# Mutating a nanobody against a bacterial Fido domain protein

The starting design was a 123-residue nanobody (VHH) modelled against a bacterial Fido domain-containing protein. All structures and binding outcomes here came from computation, and none was measured in the lab.

Target sequence: MSPKFLSLDDILFIHGEEIITAGGEPNIRDMEGIKACIESPKTTFDGVYLLDLYGMAAAYVSCFVFRHPFIDGNKRTALASCLTFLYLNGFEVNEEHEEELADLVVDLVTKKIDTDFLSDFLRTRSSPIS

Starting nanobody: QVQLVETGGGLVQAGGSLRLSCAASGSIFIFGFMGWFRQAPGKEREFVATILRSNGNTYYADSVKGRFTISRDNGKNMVYLQMHSLKPEDTAIYYCAAGVGGEVDDEEDYDYWGQGTQVTVSS

Structure prediction before any mutation:
């Protein structure tokens, strides 16, 4: 089954909600950066996706935290986009691991972990939505 | 600012080997993949090989499979193209390139490019 990817409208909505909830500057620093991040999970060769669902979720996080396309809320948008993408595709991170996931987004930013580590974390701590 | 610099090009006899290197600097963590393209005189630039940043998986054009190997260093800022069994048809300017996402054999999905290094394979 083909993955359900986040659109530009989805990302802008997610970011807007994070700014409303937790504050910060709502303006976009780099619109082309957002468009690039939308494409990062869709990496293909010969029309075949090269990342599994969890690699795709991790790609959203990595792109938003390193490309930094928003003035504020890049980490929050990264985390929310990851969770929203998994949810759209029938999976959720187990409740007992949600705080750890937020810490791992910070660890990715500070390069204590890499994207592959985050992908493996998501793969092993996610469950089908019941 | 991202910068890509190729080294290792040169003249080699058919059947010979060369190793190309690409050093990336700047905000390198934004890349999803890094790879190599080549352009022979009078031809369009064509895909050679790419390596994914996240997991190290590699992908090759059919024309170079079994002869070329792409690899990277542990820091993920150096990418190498080991070329064996070189043919006159491999003569080209070889470009290092990096992209964030998309089709890895489509040059339009690579946002950053080096200046190129000449490889000449004499018969």
């Amino acid at each position: 089954m083909s993955p359900k990817f986040l659109s530009l409208d989805d990302i802008l909505f997610i970011h807007g909600e994070e700014i409303i909830t937790a504050g910060g500057e709502p303006n976009i620093r780099d619109m082309e950066g957002i468009k690039a991040c939308i494409e990062s999970p869709k990496t293909t060769f010969d029309g075949v996706y090269l990342l599994d669902l969890y690699g795709m979720a991790a790609a959203y996080v990595s792109c938003f935290v390193f490309r930094h396309p928003f003035i504020d809320g890049n980490k929050r948008t990264a985390l929310a986009s990851c969770l929203t993408f998994l949810y759209l595709n029938g999976f959720e991170v187990n409740e007992e691991h949600e705080e750890e996931l937020a810490d791992l987004v910070v660890d990715l930013v500070t390069k204590k972990i890499d994207t592959d580590f985050l992908s493996d974390f998501l793969r092993t701590r996610s469950s089908p939505i019941s | 600012q991202v910068q890509l610099v190729e080294t290792g090009g040169g003249l080699v006899q058919a059947g010979g080997s060369l190793r190309l290197s690409c050093a990336a600097s700047g905000s390198i963590f934004i890349f999803g993949f890094m790879g190599w393209f080549r352009q022979a005189p009078g031809k369009e630039r064509e895909f050679v090989a790419t390596i994914l940043r996240s997991n190290g998986n590699t992908y090759y054009a059919d024309s170079v499979k079994g002869r070329f190997t792409i690899s990277r260093d542990n820091g993920k800022n150096m990418v190498y193209l080991q070329m064996h069994s070189l043919k006159p048809e491999d003569t080209a300017i070889y470009y290092c390139a990096a992209g964030v996402g998309g089709e890895v054999d489509d040059e339009e999905d690579y946002d950053y490019w080096g200046q190129g290094t000449q490889v000449t394979v004499s018969s």

Numbering runs sequentially along each chain rather than following an antibody scheme.

The nanobody's CDR3 lay along a target loop, with G102 and V104 making backbone hydrogen bonds to target T44. Binder F47, L52, Y59 and V104 gathered around the same loop's F45 and L50. In CDR1, F29 and I30 leaned on target F66, while framework K76 formed a salt bridge with target D114. Each mutant was compared with the baseline, meaning the best design up to that point.

## 1. G102Q

G102, in CDR3, made a backbone-to-backbone hydrogen bond with target T44. Glutamine here was predicted to be strongly deleterious. The mutant gave no reliable pose, so its contacts could not be read. Pairing so closely with the target loop may require glycine's small size or backbone flexibility.

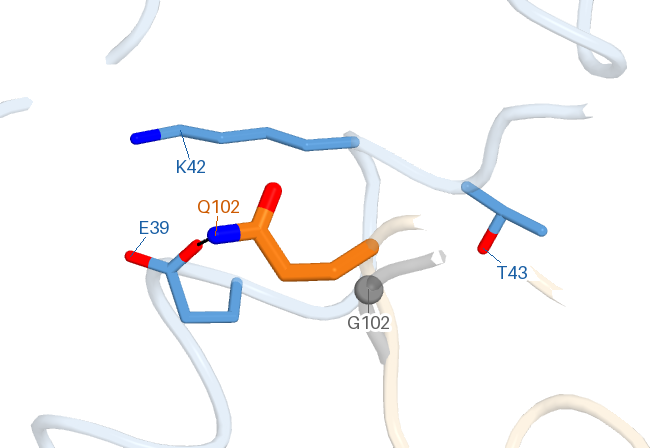
G102Q near target E39, K42 and T43, with the old side chain in gray, the new one in orange and target residues in blue. Throughout, dashed lines are the polar contacts of just the one model drawn; only those that persist from model to model count as bonds in the text.

## 2. S54G

S54, in CDR2, rested against target T115. The glycine mutant ranked worse. G54 lost that contact and only grazed target D116, suggesting that even serine's small side chain had been filling useful space.

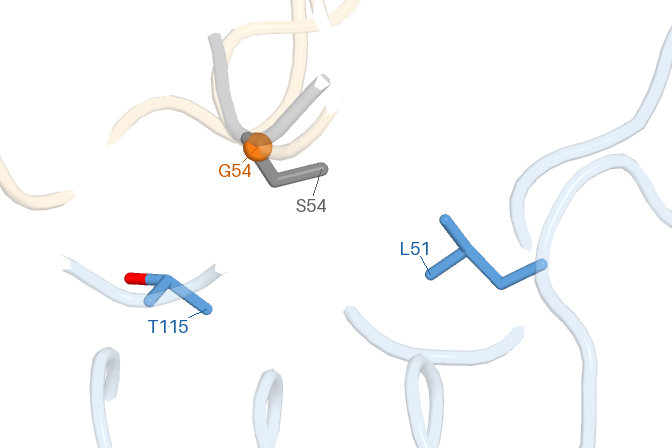
S54G with target L51 and T115.

## 3. F29K

The ring of CDR1 residue F29 lay against target F66 and K111. Lysine was predicted to be damaging. K29 still touched both, and binder E103 gained a hydrogen bond to the backbone of target G47, but I30 lost contact with target F66 and the salt bridge from K76 to target D114 disappeared. Placing a positive charge beside target K111 probably unsettled this side of the interface.

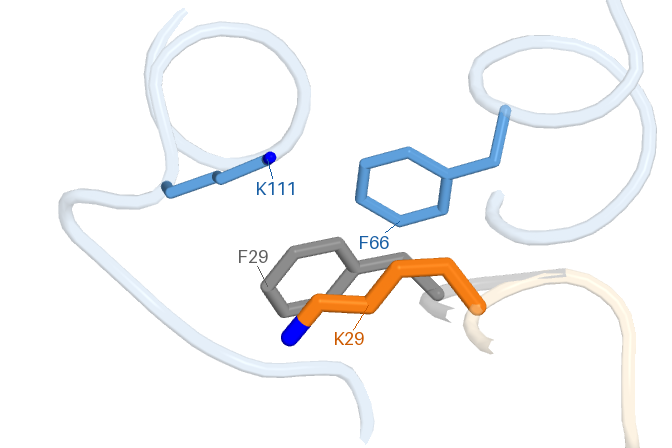
F29K beside target F66 and K111.

## 4. S54M

Here S54, with its contact to target T115, was replaced by methionine. The mutation was predicted to be beneficial and joined the baseline. M54 kept T115 and also reached target L51, G55, A59 and D116. Small residues such as glycine and alanine leave room on a helix surface, and a flexible, nonpolar side chain likely filled a hollow that serine had left mostly empty.

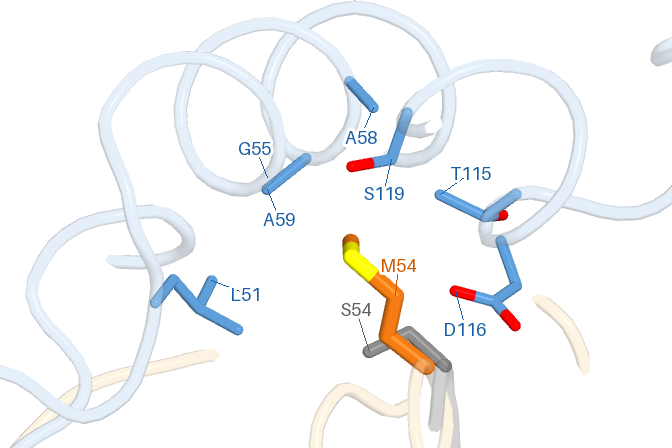
S54M among target L51, G55, A58, A59, T115, D116 and S119.

## 5. Y59G

Y59, in CDR2, sat against target F45 and L50. Cutting it back to glycine was predicted to be neutral, and the baseline kept tyrosine.

G59 only brushed F45, and binder E103 lost its packing against target T44 and F45 along with its hydrogen bond to the D46 backbone. Meanwhile, binder L52 picked up target T43 and L51, and N55 hydrogen-bonded to the backbone of target L50. These gains may have offset the missing ring.

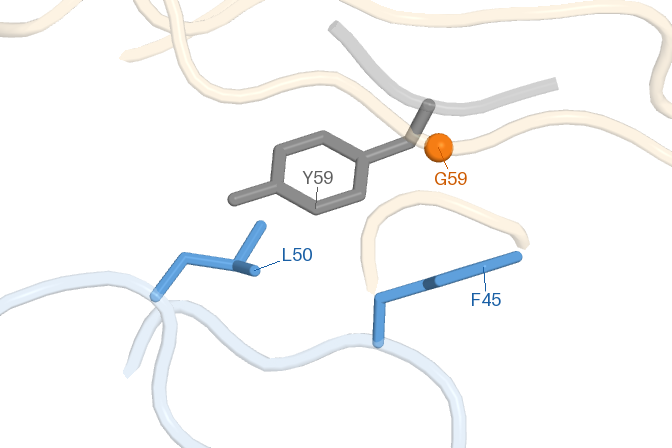
Y59G next to target F45 and L50.

## 6. D105S

D105, in CDR3, touched target F45 but also sat close to the like charge of target D46. The serine mutant ranked better and became the baseline. S105 kept the F45 contact without the negative charge. Relief of that repulsion is the likely explanation, and it apparently outweighed the loss of packing between binder E103 and target T44.

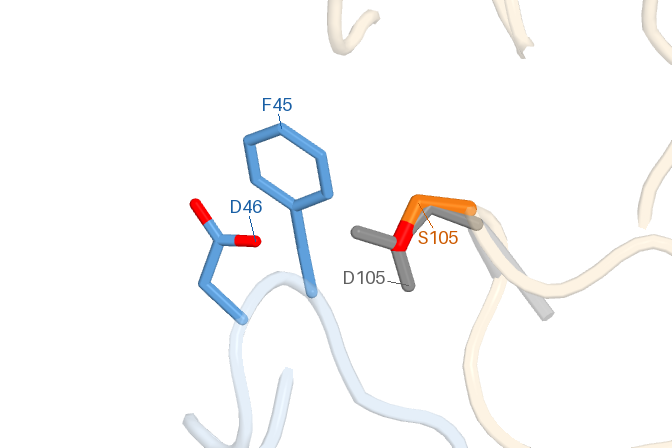
D105S with target F45 and D46.

## 7. M54K

In this baseline, M54 nestled among target L51, G55, A58, A59, T115 and D116. Swapping it for lysine was predicted to be severely damaging. K54 hydrogen-bonded to the G55 backbone and still touched T115, but the other contacts were gone. Lysine is long and flexible like methionine, so the trouble was probably its charged tip, which is costly to take out of water in a largely nonpolar hollow.

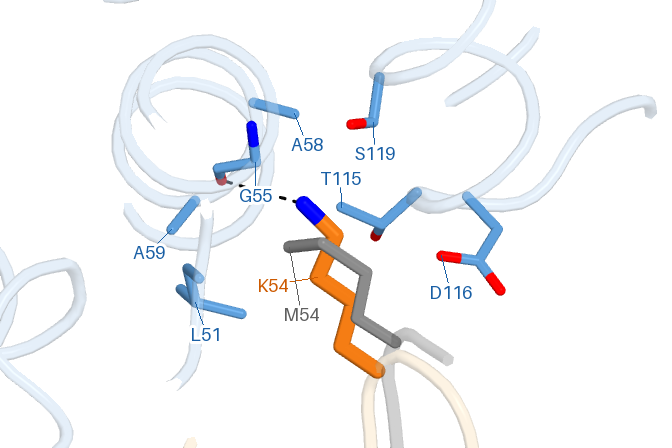
M54K with target L51, G55, A58, A59, T115, D116 and S119.

## 8. G101T

G101, in CDR3, made only glancing contact with target E39, S40 and T43. With threonine there, the design ranked worse. T101 pressed against E39 and S40 and hydrogen-bonded to T43 and the E39 backbone, while neighbouring V100 lost contact with target A36. The branched side chain may have nudged CDR3 out of its preferred fit, at a cost the new hydrogen bonds did not repay.

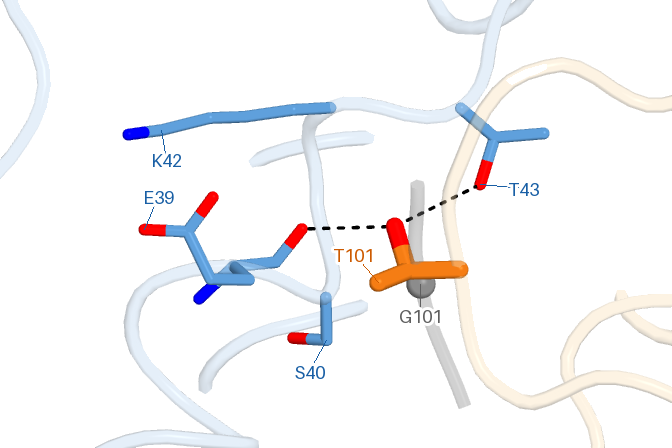
G101T near target E39, S40, K42 and T43.

## 9. G101P

The same glycine, which skimmed target E39, S40 and T43, was changed to proline. This ranked far worse, and no dependable binding pose emerged. Proline restricts the backbone and removes its amide hydrogen, so it plausibly prevented the shape CDR3 needed just ahead of the pairing between G102 and target T44.

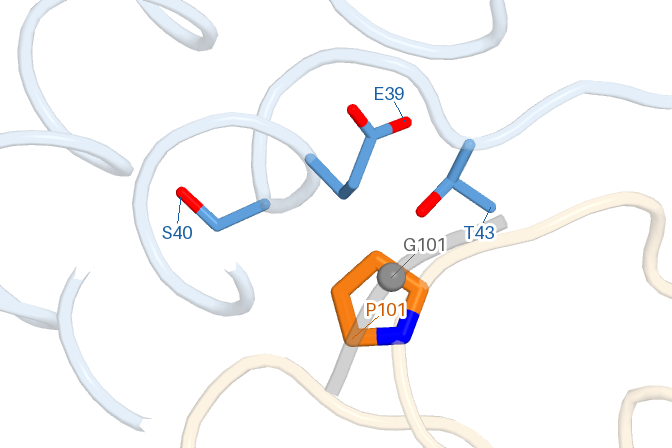
G101P with target E39, S40 and T43.

## 10. S105Y

Binder S105 was in contact with target F45. Tyrosine in its place was predicted to be deleterious. Y105 also touched F45, while binder E103 gained packing against target T44 and D46 and no longer had its charge close to D46. Those changes look helpful, so the contacts do not explain the result. An aromatic ring beside F45 was evidently not enough.

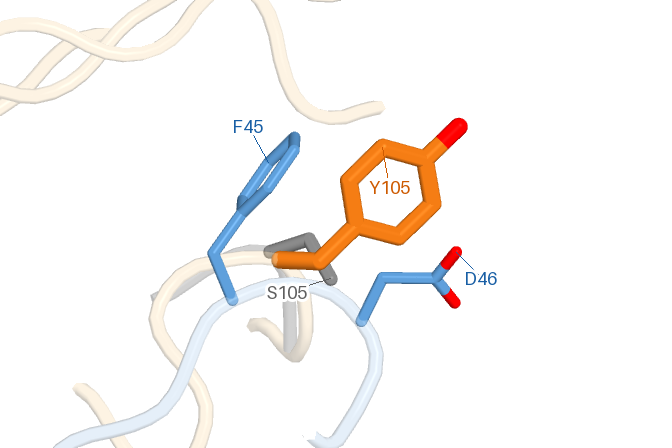
S105Y alongside target F45 and D46.

## 11. F29E

F29, still lying against target F66 and K111, was mutated to glutamate. The change was predicted to be advantageous and was carried forward. E29 preserved both contacts and added a salt bridge to K111. Since lysine had ranked worse at this position, the sign of the charge seems to matter more than having a ring.

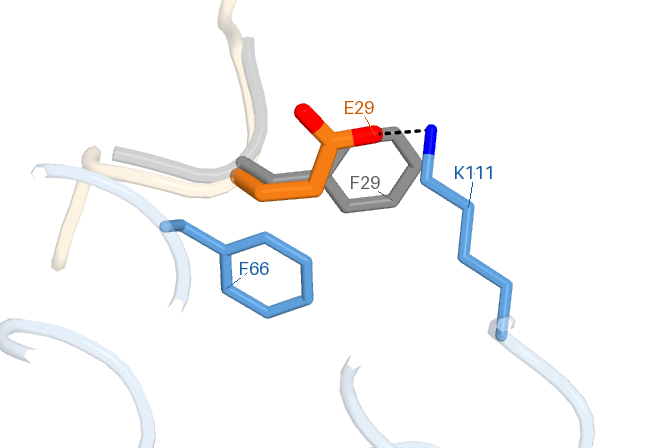
F29E with target F66 and K111.

## 12. Y112F

Y112, at the end of CDR3, only just reached target R67. Removing its hydroxyl by mutation to phenylalanine was predicted to be tolerated, with no real gain, so tyrosine stayed. F112 made no persistent target contact, which suggests the hydroxyl had contributed little.

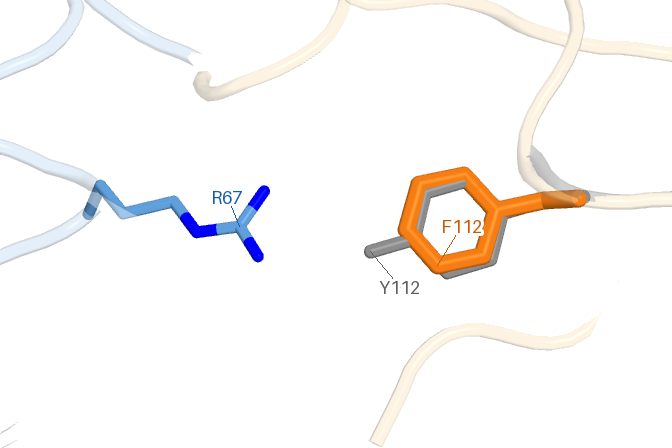
Y112F near target R67.

## 13. V104Q

V104, in CDR3, made a backbone hydrogen bond with target T44 and tucked its side chain against F45 and L50. The glutamine mutant ranked much worse. Q104 kept the backbone bond and the L50 contact but traded F45 for T43, and binder L52 lost its hold on target L50. A longer, polar side chain probably disrupted the hydrophobic cluster, a loss the surviving backbone bond could not cover.

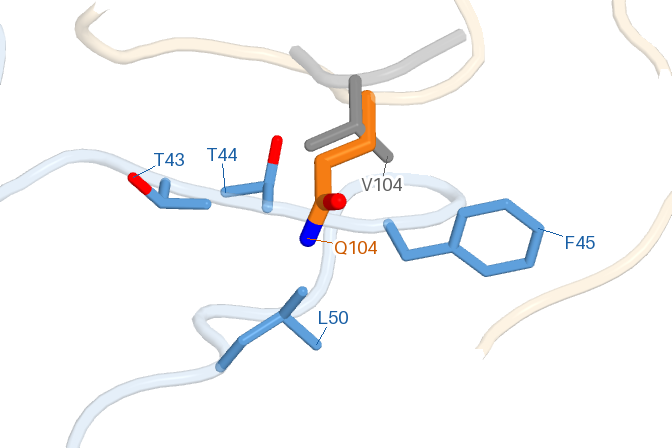
V104Q among target T43, T44, F45 and L50.

## 14. L52I

L52, in CDR2, leaned on target L50. Isoleucine ranked about the same and was not adopted. I52 kept the contact, so either branching pattern seemed to supply the nonpolar surface needed here.

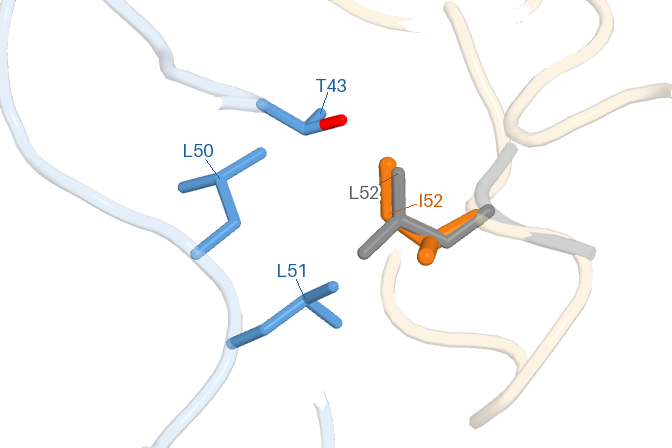
L52I with target T43, L50 and L51.

## 15. M54K

Lysine was tried at position 54 again, now in the baseline containing E29, where M54 contacted target L51, G55, A59, T115 and D116. It was once more predicted to be strongly deleterious. This time K54 merely skirted L51, G55 and D116, without the earlier hydrogen bond. Neither model showed a salt bridge to D116, supporting the idea that this hollow favors nonpolar bulk despite the nearby acid.

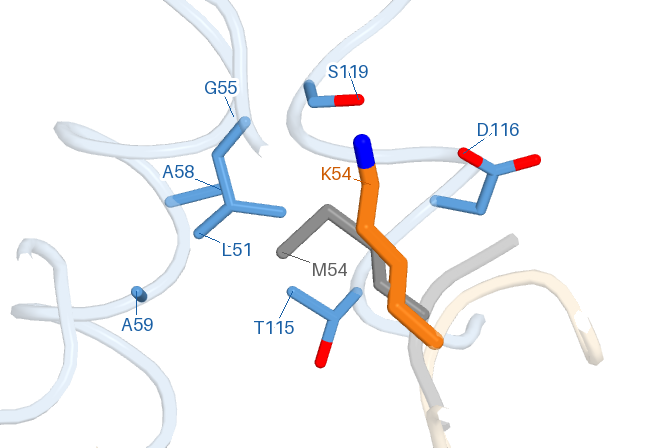
M54K near target L51, G55, A58, A59, T115, D116 and S119.

## 16. G101D

G101, lightly touching target E39, S40 and T43, was replaced with aspartate. The mutant ranked far worse. D101 lay against E39 and S40, bringing its negative charge close to that of E39. Binder G102 gained a backbone hydrogen bond with target K42, but V100 lost target A36 and I30 lost target F66. Repulsion likely added to a more general problem, since uncharged threonine and proline had also ranked below glycine.

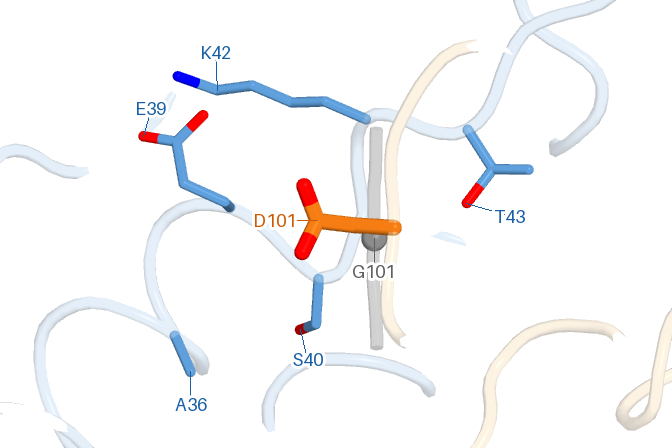
G101D with target A36, E39, S40, K42 and T43.

## 17. Y112D

Y112, with its marginal contact to target R67, was changed to aspartate. The predicted effect was neutral, leaving the baseline unchanged. D112 formed no lasting contact with the target, including the oppositely charged R67. Position 112 was probably too peripheral for its chemistry to matter much.

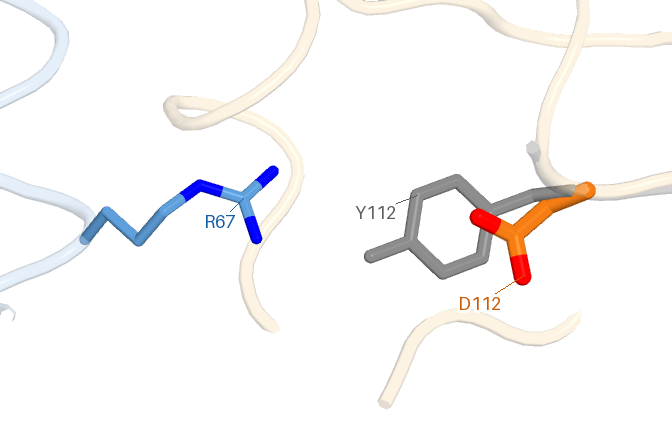
Y112D and target R67.

## The final design and what the target favors

The best design was the one reached in mutant 11, carrying F29E, S54M and D105S. It ranked far better than the starting nanobody, and its interface was predicted with confidence.

Final nanobody: QVQLVETGGGLVQAGGSLRLSCAASGSIEIFGFMGWFRQAPGKEREFVATILRMNGNTYYADSVKGRFTISRDNGKNMVYLQMHSLKPEDTAIYYCAAGVGGEVSDEEDYDYWGQGTQVTVSS

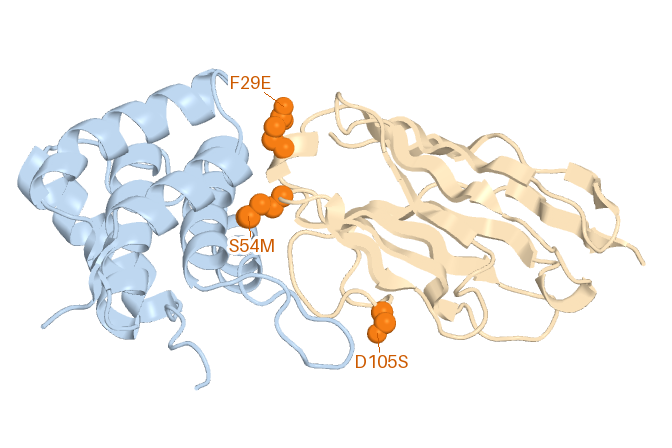
The whole final complex, with the target in pale blue, the binder in pale orange and the side chains that differ from the start as orange spheres.

The predictions favor a CDR3 that lies closely along the target loop, with binder positions 102 and 104 pairing with the T44 backbone. Glycine was preferred at 101 and 102 over every replacement tried, even one that added hydrogen bonds. At 104, compact, nonpolar valine suited target F45 and L50 far better than glutamine. Nearby, position 52 accepted leucine or isoleucine, whereas the ring at 59 was dispensable and 112 was indifferent to the changes tried.

Beyond that loop, the models favor a flexible, nonpolar side chain such as methionine at binder position 54, filling the space by target L51, G55, A59 and T115. They also favor glutamate at 29, opposite target K111, and a small, neutral residue such as serine at 105, beside target D46.

The predictions argue against lysine at binder positions 29 and 54, against stripping the side chain from 54, and against tyrosine at 105. Acids also look best avoided at 101 and 105, where they face target E39 and D46.